# Antibody substitutions against a head decoration protein

The target is a head decoration protein from Gammaproteobacteria: MPVMTEPVHAGEFIVSEGNNSISRELVELAADLTLLPGTILGKNTSTDVYGPLDPAADTGLQMAAGVLWDHVTTDATGGEGVIIARLAEVDQELLVWPEGITDEQKTTAVSELTSLDIILRTGEQG

Starting antibody Fv, with heavy (HC) and light (LC) chains each numbered sequentially: VH: EVQLLESGGGLEQPGGSLRLSCVVSGFTFSKKEMNWVRQAPGKGLEWVAIISYDGKIKYHADSVKGRFTISRDDSKNTLFLQMNNLRAEDTAVYYCTTTMLDEDGTESSFWGQGTLVTVSS VL: DIVMTQSPLSLPVSPGEPASISCRSTQSRKNSPGVLIDWYLQKPGQSPQLLIYLNSYRASGVPDRFSGSGSGTYFTLKISRVEAEDFGVYYCVQDLQGTRTFGQGTKLEIK

Predicted complex (target, then binder):
């Protein structure tokens, strides 16, 4: 038997939200992705297509624009996903950051999420 | 166990006012959006209003805008609907409702049993 | 104004048979996210209960014979095999910019 790890669940990172369209949006995602709930996303400002936050980009993907709600896999044509776009409190320990992100870049992304009224909290308040 | 208990319904004349209350228990009220939904006798569901968890965002259906106001008092775990300038078409059962994610990331809805508001001359 | 149109309004079905209910929004979106639809069931004498949220996710405790699908402005709820407890009125709900609009309801009834 392989060792089983607890899977990450849809919306597990959410502490509070406005629910539905107050906080959530259905958006277009870039092609060839395999993403986990809690992934920080940026938006290509020319195409309005979302993808993983990329601090080195200059397309808009360098700016945090939302948090992915559930697992998403996209093929060569892309796909759709639900995001937390605004007005939510999230558990910072459950967010998925791009590999190699620096502390300065993370601080910038947190500020960008805060400007959307997405507030990072420590731990779940039950 | 999650419970939502509406109260404050009754018989009122057109132009009158009522305030509905929804007392909740079994979850952290200050972390949840709350809704009012109504159903006229023998008719379908109609959304009335929503308030965000922090109370800063409120939306009302066009049919009640300017007359009804949703509010919350987190210290009392209570949701309110202030209904002014009542009309006959406001006659309905009023439900408070919310949704919550369980530990598996799956939502459930929770509804009260409703409180009847009757507006007649 | 958003109008949510359900079809059919009445659906007689025998237990054990499939059922399909559709929902169409008149709202067209530009430069924006797609439509978010929930489905509710209201059984006789009961409060509504959530069946499907975010277009296709089953709510807690909802059996897998229920499925939601669709995109754009057209959405479908399917029941692969109707059970006795499934009879009642089904509502689709569009959520747009903080407001919600219910369809007029589809009564699933014994044939």
């Amino acid at each position: 038997m392989p060792v089983m790890t607890e899977p990450v669940h849809a919306g597990e990172f959410i502490v509070s939200e406005g629910n539905n369209s107050i906080s959530r949006e259905l958006v277009e995602l870039a092609a060839d992705l395999t993403l986990l709930p809690g992934t920080i996303l940026g938006k290509n400002t020319s195409t309005d297509v979302y993808g993983p936050l990329d601090p080195a980009a200059d397309t808009g993907l360098q700016m945090a624009a939302g948090v992915l709600w559930d697992h998403v896999t996209t093929d060569a044509t892309g796909g759709e996903g639900v995001i937390i776009a605004r007005l939510a409190e999230v558990d910072q320990e459950l967010l998925v950051w791009p590999e190699g992100i620096t502390d300065e870049q993370k601080t910038t992304a947190v500020s960008e999420l805060t400007s959307l009224d997405i507030i990072l909290r420590t731990g779940e308040q039950g | 166990e999650v419970q939502l208990l509406e109260s404050g319904g009754g018989l009122e004349q057109p132009g009158g006012s009522l305030r509905l209350s929804c007392v909740v228990s079994g979850f952290t009220f200050s972390k949840k959006e709350m809704n009012w939904v109504r159903q006229a006798p023998g008719k379908g569901l109609e959304w009335v209003a929503i308030i965000s968890y922090d109370g800063k965002i409120k939306y009302h259906a066009d049919s009640v805008k300017g007359r009804f106001t949703i509010s919350r008092d987190d210290s009392k775990n209570t949701l309110f609907l202030q209904m002014n300038n009542l009309r006959a078409e406001d006659t309905a059962v009023y439900y408070c409702t919310t949704t919550m994610l369980d530990e598996d990331g799956t939502e459930s809805s929770f509804w009260g049993q409703g409180t009847l508001v009757t507006v007649s001359s | 104004d958003i109008v949510m149109t359900q079809s059919p309004l009445s659906l007689p079905v025998s237990p054990g048979e499939p059922a399909s209910i559709s929902c169409r929004s008149t709202q067209s979106r530009k430069n924006s996210p797609g439509v978010l639809i929930d489905w509710y069931l209201q059984k006789p004498g009961q409060s509504p209960q959530l069946l499907i949220y975010l277009n296709s996710y089953r709510a807690s405790g909802v059996p897998d014979r229920f499925s939601g699908s669709g995109s754009g402005t057209y959405f479908t709820l399917k029941i692969s095999r109707v059970e006795a407890e499934d009879f009642g009125v089904y509502y689709c709900v569009q959520d747009l910019q903080g407001t919600r609009t219910f369809g007029q309801g589809t009564k699933l009834e014994i044939k």

All structures and binding effects here are computed and have not been tested experimentally.

## Design 1

What do HC T99Y, LC G34S and LC G98A do to the interaction?

Result: They loosen it in the prediction. In CDR-H3, T99 hydrogen-bonds to target N19; the bulkier tyrosine loses that bond, and HC E33 loses its own to N19. LC S34 bonds to target L26 and E80, while LC A98 trades a backbone bond to target S21 for contact with I22. Disruption around N19 may outweigh the gains.

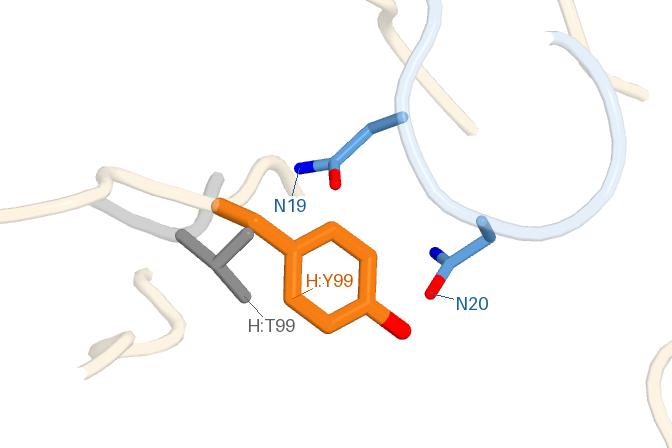
HC T99Y beside target N19 and N20, with the old side chain gray, the new one orange and target residues blue. Dashes in these pictures mark polar contacts in a single prediction; only those that persist from model to model count as bonds in the text.

## Design 2

Would LC G34N with G98S hurt the binder's grip?

Result: Yes, predicted binding weakens greatly, leaving no reliable pose. In the parent, these CDR-L1 and CDR-L3 glycines use their backbones to hydrogen-bond with target L26 and S21, respectively. Added side chains may hinder such close approach.

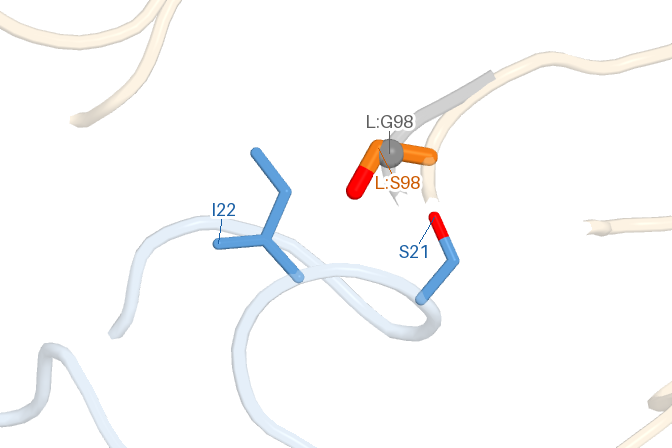
LC G98S near target S21 and I22.

## Design 3

How does LC L36D with Q97H fare against the parent?

Result: It is predicted to fare far worse, and its placement is uncertain. L36 lies against target R24, and the Q97 backbone bonds to target S21. Aspartate could pair with arginine, but may be a poor replacement for leucine's nonpolar surface.

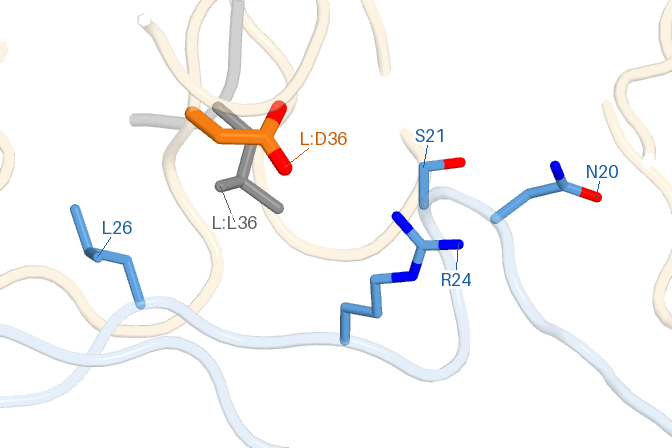
LC L36D among target N20, S21, R24 and L26.

## Design 4

Do LC L54P, D95P and L96I gain or lose affinity?

Result: Much predicted affinity is lost, and no dependable complex emerges. L54 in CDR-L2 nestles against target R24, W69 and V82; D95 in CDR-L3 hydrogen-bonds to target S21, which L96 only grazes. Proline cannot supply aspartate's side-chain bonds and may distort both loops.

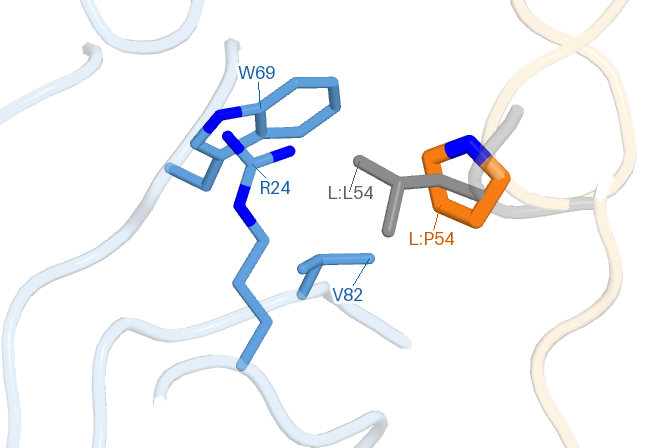
LC L54P near target R24, W69 and V82.

## Design 5

Are HC K31T, LC Y53P and LC Y57M a good or bad idea for binding?

Result: Neither; predicted binding holds steady. HC 31 skims target V15–E17 either way, and framework residue LC 53 loses only faint contacts. M57 gives up tyrosine's packing on target W69 and D70 and its bond to D70, suggesting these are dispensable here. LC L36 picks up target V82 as LC L54 releases it and R24.

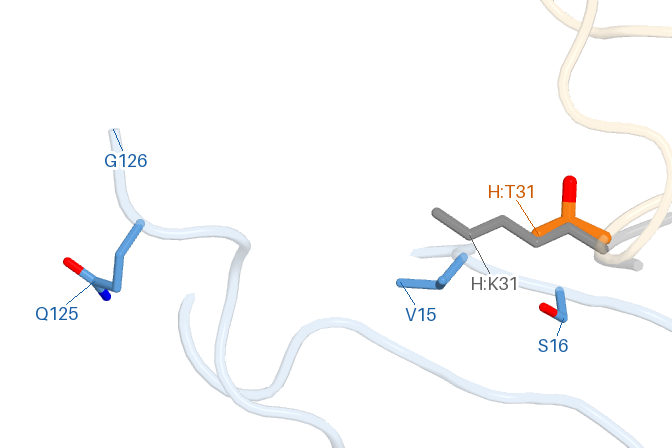
HC K31T near target V15, S16, Q125 and G126.

## Design 6

What do HC Y53R, LC L36N and LC D95L do to the interaction?

Result: They loosen it sharply in the model, with no trustworthy pose. In CDR-H2, Y53 spans target S16, E17, L87 and E89. Its flat ring, L36's nonpolar contact with target R24 and D95's bonds to target S21 are all removed together, so blame cannot be assigned.

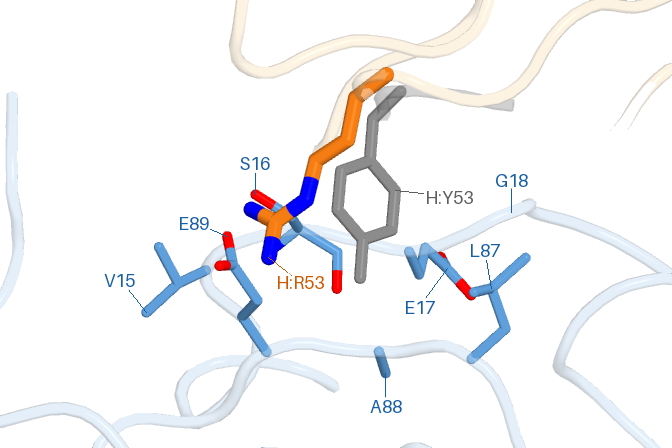
HC Y53R laid onto the parent's pose, near target V15–G18 and L87–E89.

## Design 7

Would HC S52I, LC L54I and LC D95Y hurt the grip?

Result: Yes, severely in the prediction, and the pose is unresolved. S52 only brushes target L87, and isoleucine keeps LC 54 nonpolar. Replacing the compact D95 with a large ring beside target S21 seems the likelier cause.

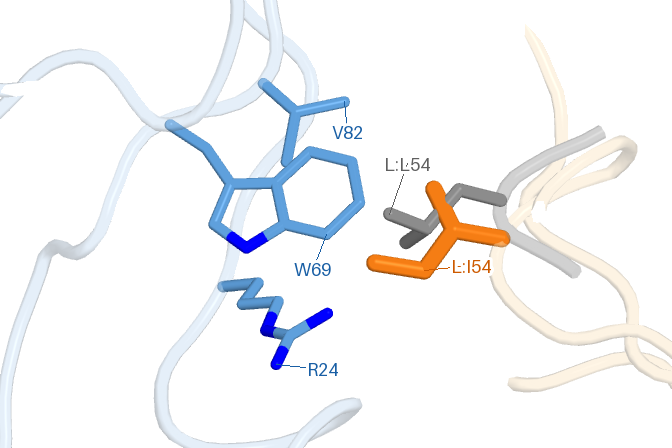
LC L54I near target R24, W69 and V82.

## Design 8

How does the combination of HC T28D, LC L54S and LC Y57P fare?

Result: It is predicted to fare worse. HC 28 stays off the interface. Small, polar S54 abandons leucine's packing on target R24, W69 and V82, and P57 loses W69 and D70. Since design 5 tolerates losing Y57, the shorter side chain at 54 or proline's rigidity may be responsible.

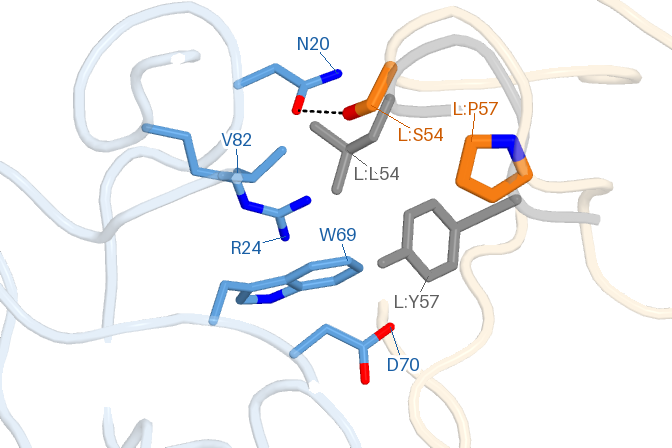
LC L54S and Y57P near target N20, R24, W69, D70 and V82.

## Design 9

Do HC M100Y, HC E103D and LC V35I gain or lose affinity?

Result: Neither gain nor loss is predicted. HC 100 has no lasting target contact, while HC 103 and LC 35 still only graze target H9 and L26, respectively. These peripheral positions appear tolerant.

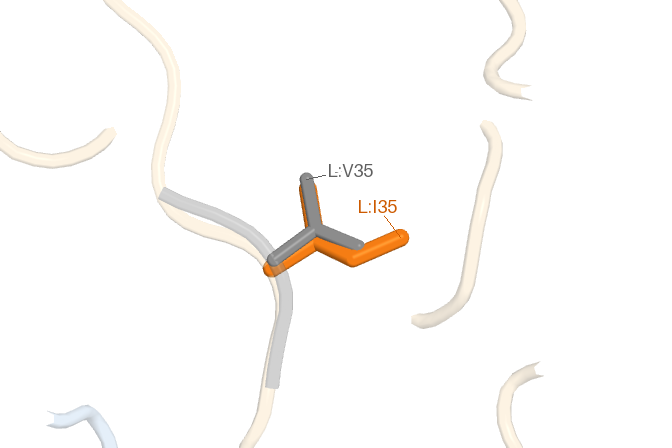
LC V35I, with no target residue close enough to draw.

## Design 10

Are LC P33E, L54G and Y57W a good or bad idea for binding?

Result: A bad idea in the model: binding drops steeply and no pose is convincing. P33 rests on target E25, where glutamate could be repelled. Glycine removes L54's nonpolar side chain, which a larger ring at 57, by target W69 and D70, may not replace.

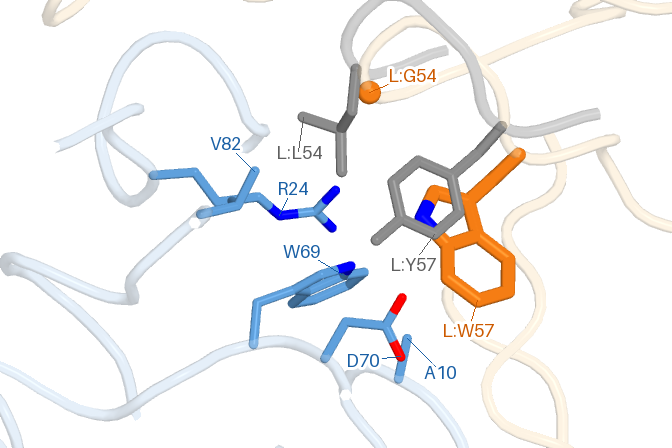
LC Y57W and L54G near target A10, R24, W69, D70 and V82.

## Design 11

What do HC K32H and T99S do to the interaction?

Result: They tighten it in the prediction, and this design becomes the parent. S99 keeps the hydrogen bond to target N19 with a smaller side chain; H32 in CDR-H1 makes no stable contact. Elsewhere, LC L36 gains target E25, LC G98 bonds backbone to backbone with target S21, and HC E107 no longer lies near the like-charged target E17. Despite lost contacts from HC Y59 and LC D95, the binder may sit more favorably.

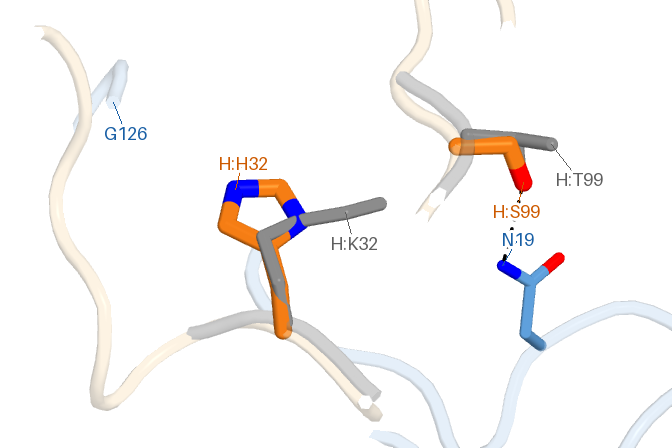
HC T99S and K32H with target N19 and G126.

## Design 12

Would HC D104N, LC G34V and LC G98P hurt the grip?

Result: Yes, predicted binding is far weaker, with no credible pose. All three parent residues bond through their backbones: D104 to target H9, G34 to L26 and G98 to S21. Branched valine and rigid proline probably cannot mimic the glycines.

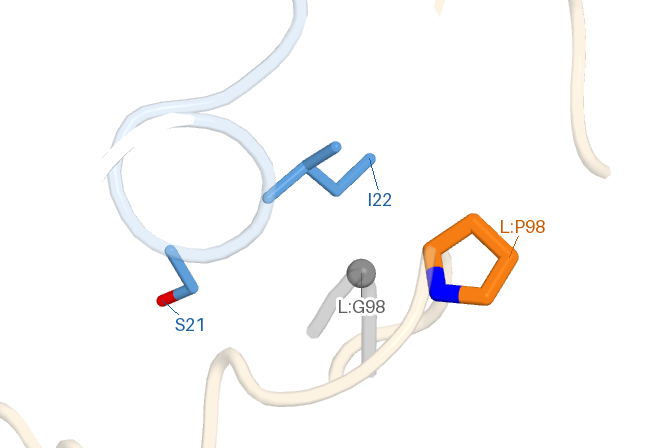
LC G98P near target S21 and I22.

## Design 13

How does HC D54A with S99A fare against the parent?

Result: It is predicted to fare worse. A54 loses only a faint contact with target L87, but A99 lacks the hydroxyl that bonds to target N19. LC L36 also leaves target R24. Together with design 1, this suggests HC 99 suits a small hydroxyl side chain.

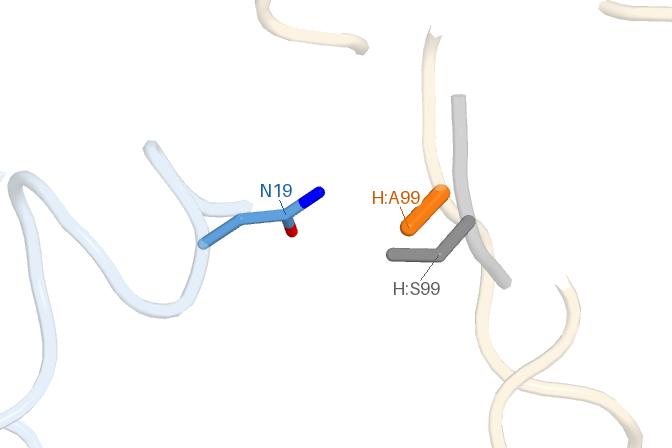
HC S99A beside target N19.

## Design 14

Do HC H32T, HC D104T and LC G34S gain or lose affinity?

Result: They lose predicted affinity. T104 keeps the backbone bond to target H9, and HC 32 remains out of contact. S34 still bonds to target L26, though no longer backbone to backbone. The contacts do not clearly explain the loss.

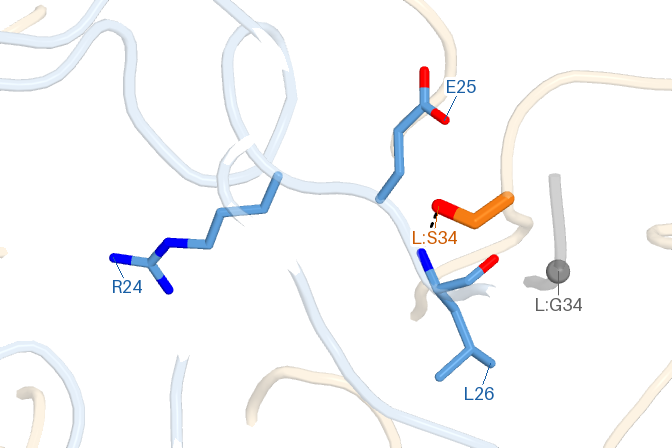
LC G34S beside target R24, E25 and L26.

## Design 15

Are HC Y53L and LC Q97T a good or bad idea for binding?

Result: A bad idea, as modeled binding drops. Y53 covers target S16, E17 and L87–E89, whereas leucine merely skims E17 and G18; this patch seems to favor a broad ring. The shorter T97 exchanges glutamine's bond to target E25 for a backbone bond to S21, and LC G98 loses its S21 bond.

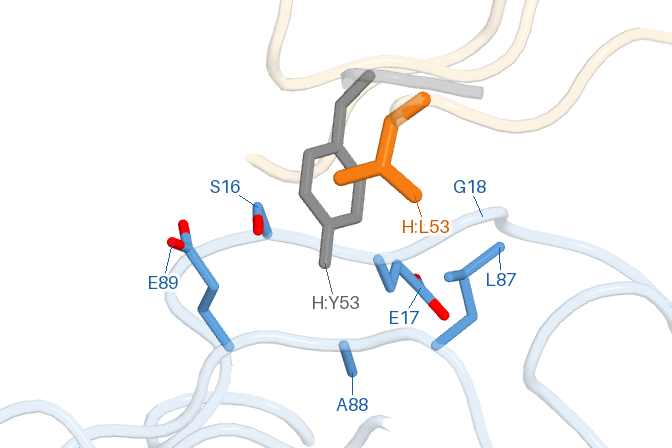
HC Y53L near target S16–G18 and L87–E89.

## Design 16

What do HC E33V, HC D104G and LC G98F do to the interaction?

Result: They loosen it in the prediction. In CDR-H1, V33 contacts target E17, G18 and L87 but loses glutamate's bond to N19. G104 loses the bond to target H9, and F98 swaps its S21 bond for packing on target R86 and L87. New contacts, including bonds from HC K31 and E107, apparently fail to compensate.

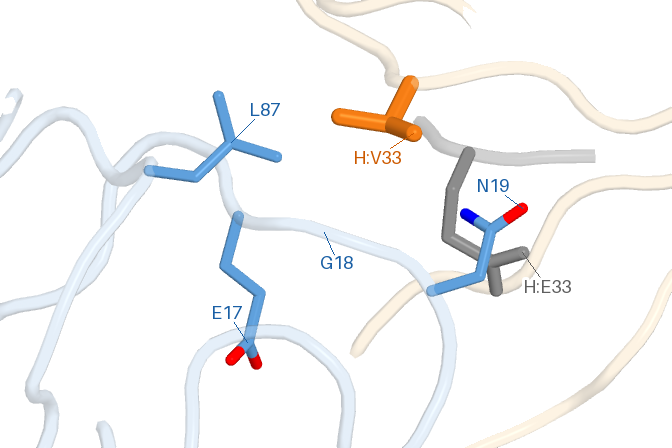
HC E33V near target E17, G18, N19 and L87.

## Design 17

Would HC M100Y, LC L96D and LC R100W hurt the grip?

Result: No, predicted binding improves, and all three are kept. In CDR-L3, R100 only grazes target N20 and S21, whereas W100 hydrogen-bonds to S21, presumably through its ring NH. LC D95 also gains a bond to S21. D96 drops a faint S21 contact, and HC Y100 just reaches target E17. Tryptophan is a plausible contributor, though it is not tested alone.

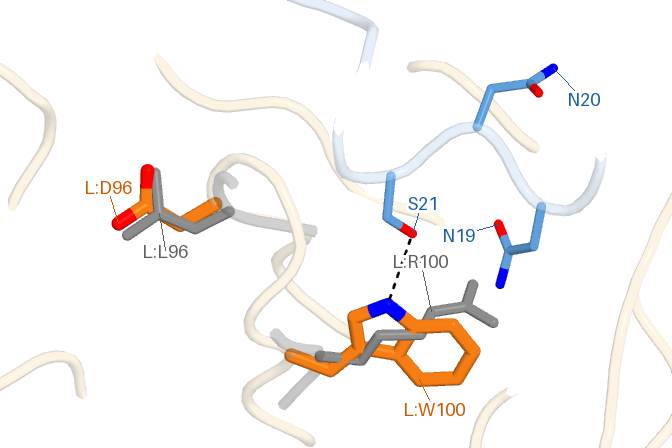
LC R100W and L96D near target N19, N20 and S21.

## The best design and what this target favors

Design 17 is the best overall, with a confidently modeled interface and far stronger predicted binding than the start. It carries HC K32H, T99S and M100Y, and LC L96D and R100W.

Final sequence: VH: EVQLLESGGGLEQPGGSLRLSCVVSGFTFSKHEMNWVRQAPGKGLEWVAIISYDGKIKYHADSVKGRFTISRDDSKNTLFLQMNNLRAEDTAVYYCTTSYLDEDGTESSFWGQGTLVTVSS VL: DIVMTQSPLSLPVSPGEPASISCRSTQSRKNSPGVLIDWYLQKPGQSPQLLIYLNSYRASGVPDRFSGSGSGTYFTLKISRVEAEDFGVYYCVQDDQGTWTFGQGTKLEIK

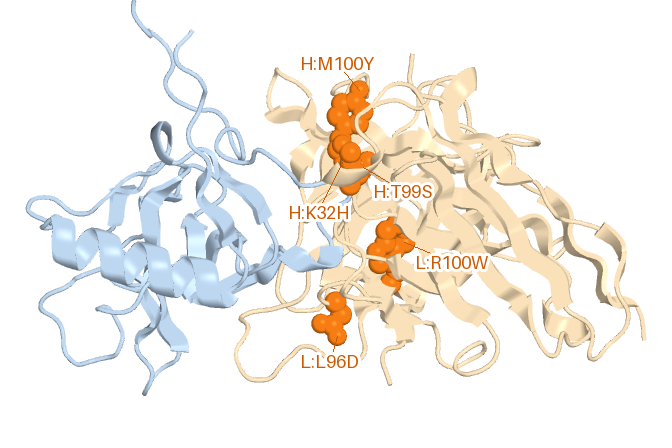
The final complex, with the target pale blue, the binder pale orange and side chains differing from the start as orange spheres.

The predictions favor hydrogen-bonding partners around target N19–I22. In the final model, carboxylates at HC 33 and LC 95, tryptophan at LC 100 and the LC G98 backbone all bond to target S21. A small hydroxyl at HC 99 is also favored, although its N19 bond is not evident in that model.

Around this polar center, the predictions favor leucines at LC 36 and 54 against target R24–L26, W69 and V82, and tyrosine at HC 53 against L87. HC I50 and I57 cover target I22, and HC E107 forms a salt bridge with R24.

They argue against side chains at LC G34 and G98, replacing LC D95, polar residues at LC 36, and shrinking LC 54 or HC 53. Every design combines substitutions, so these single-position preferences remain inferences.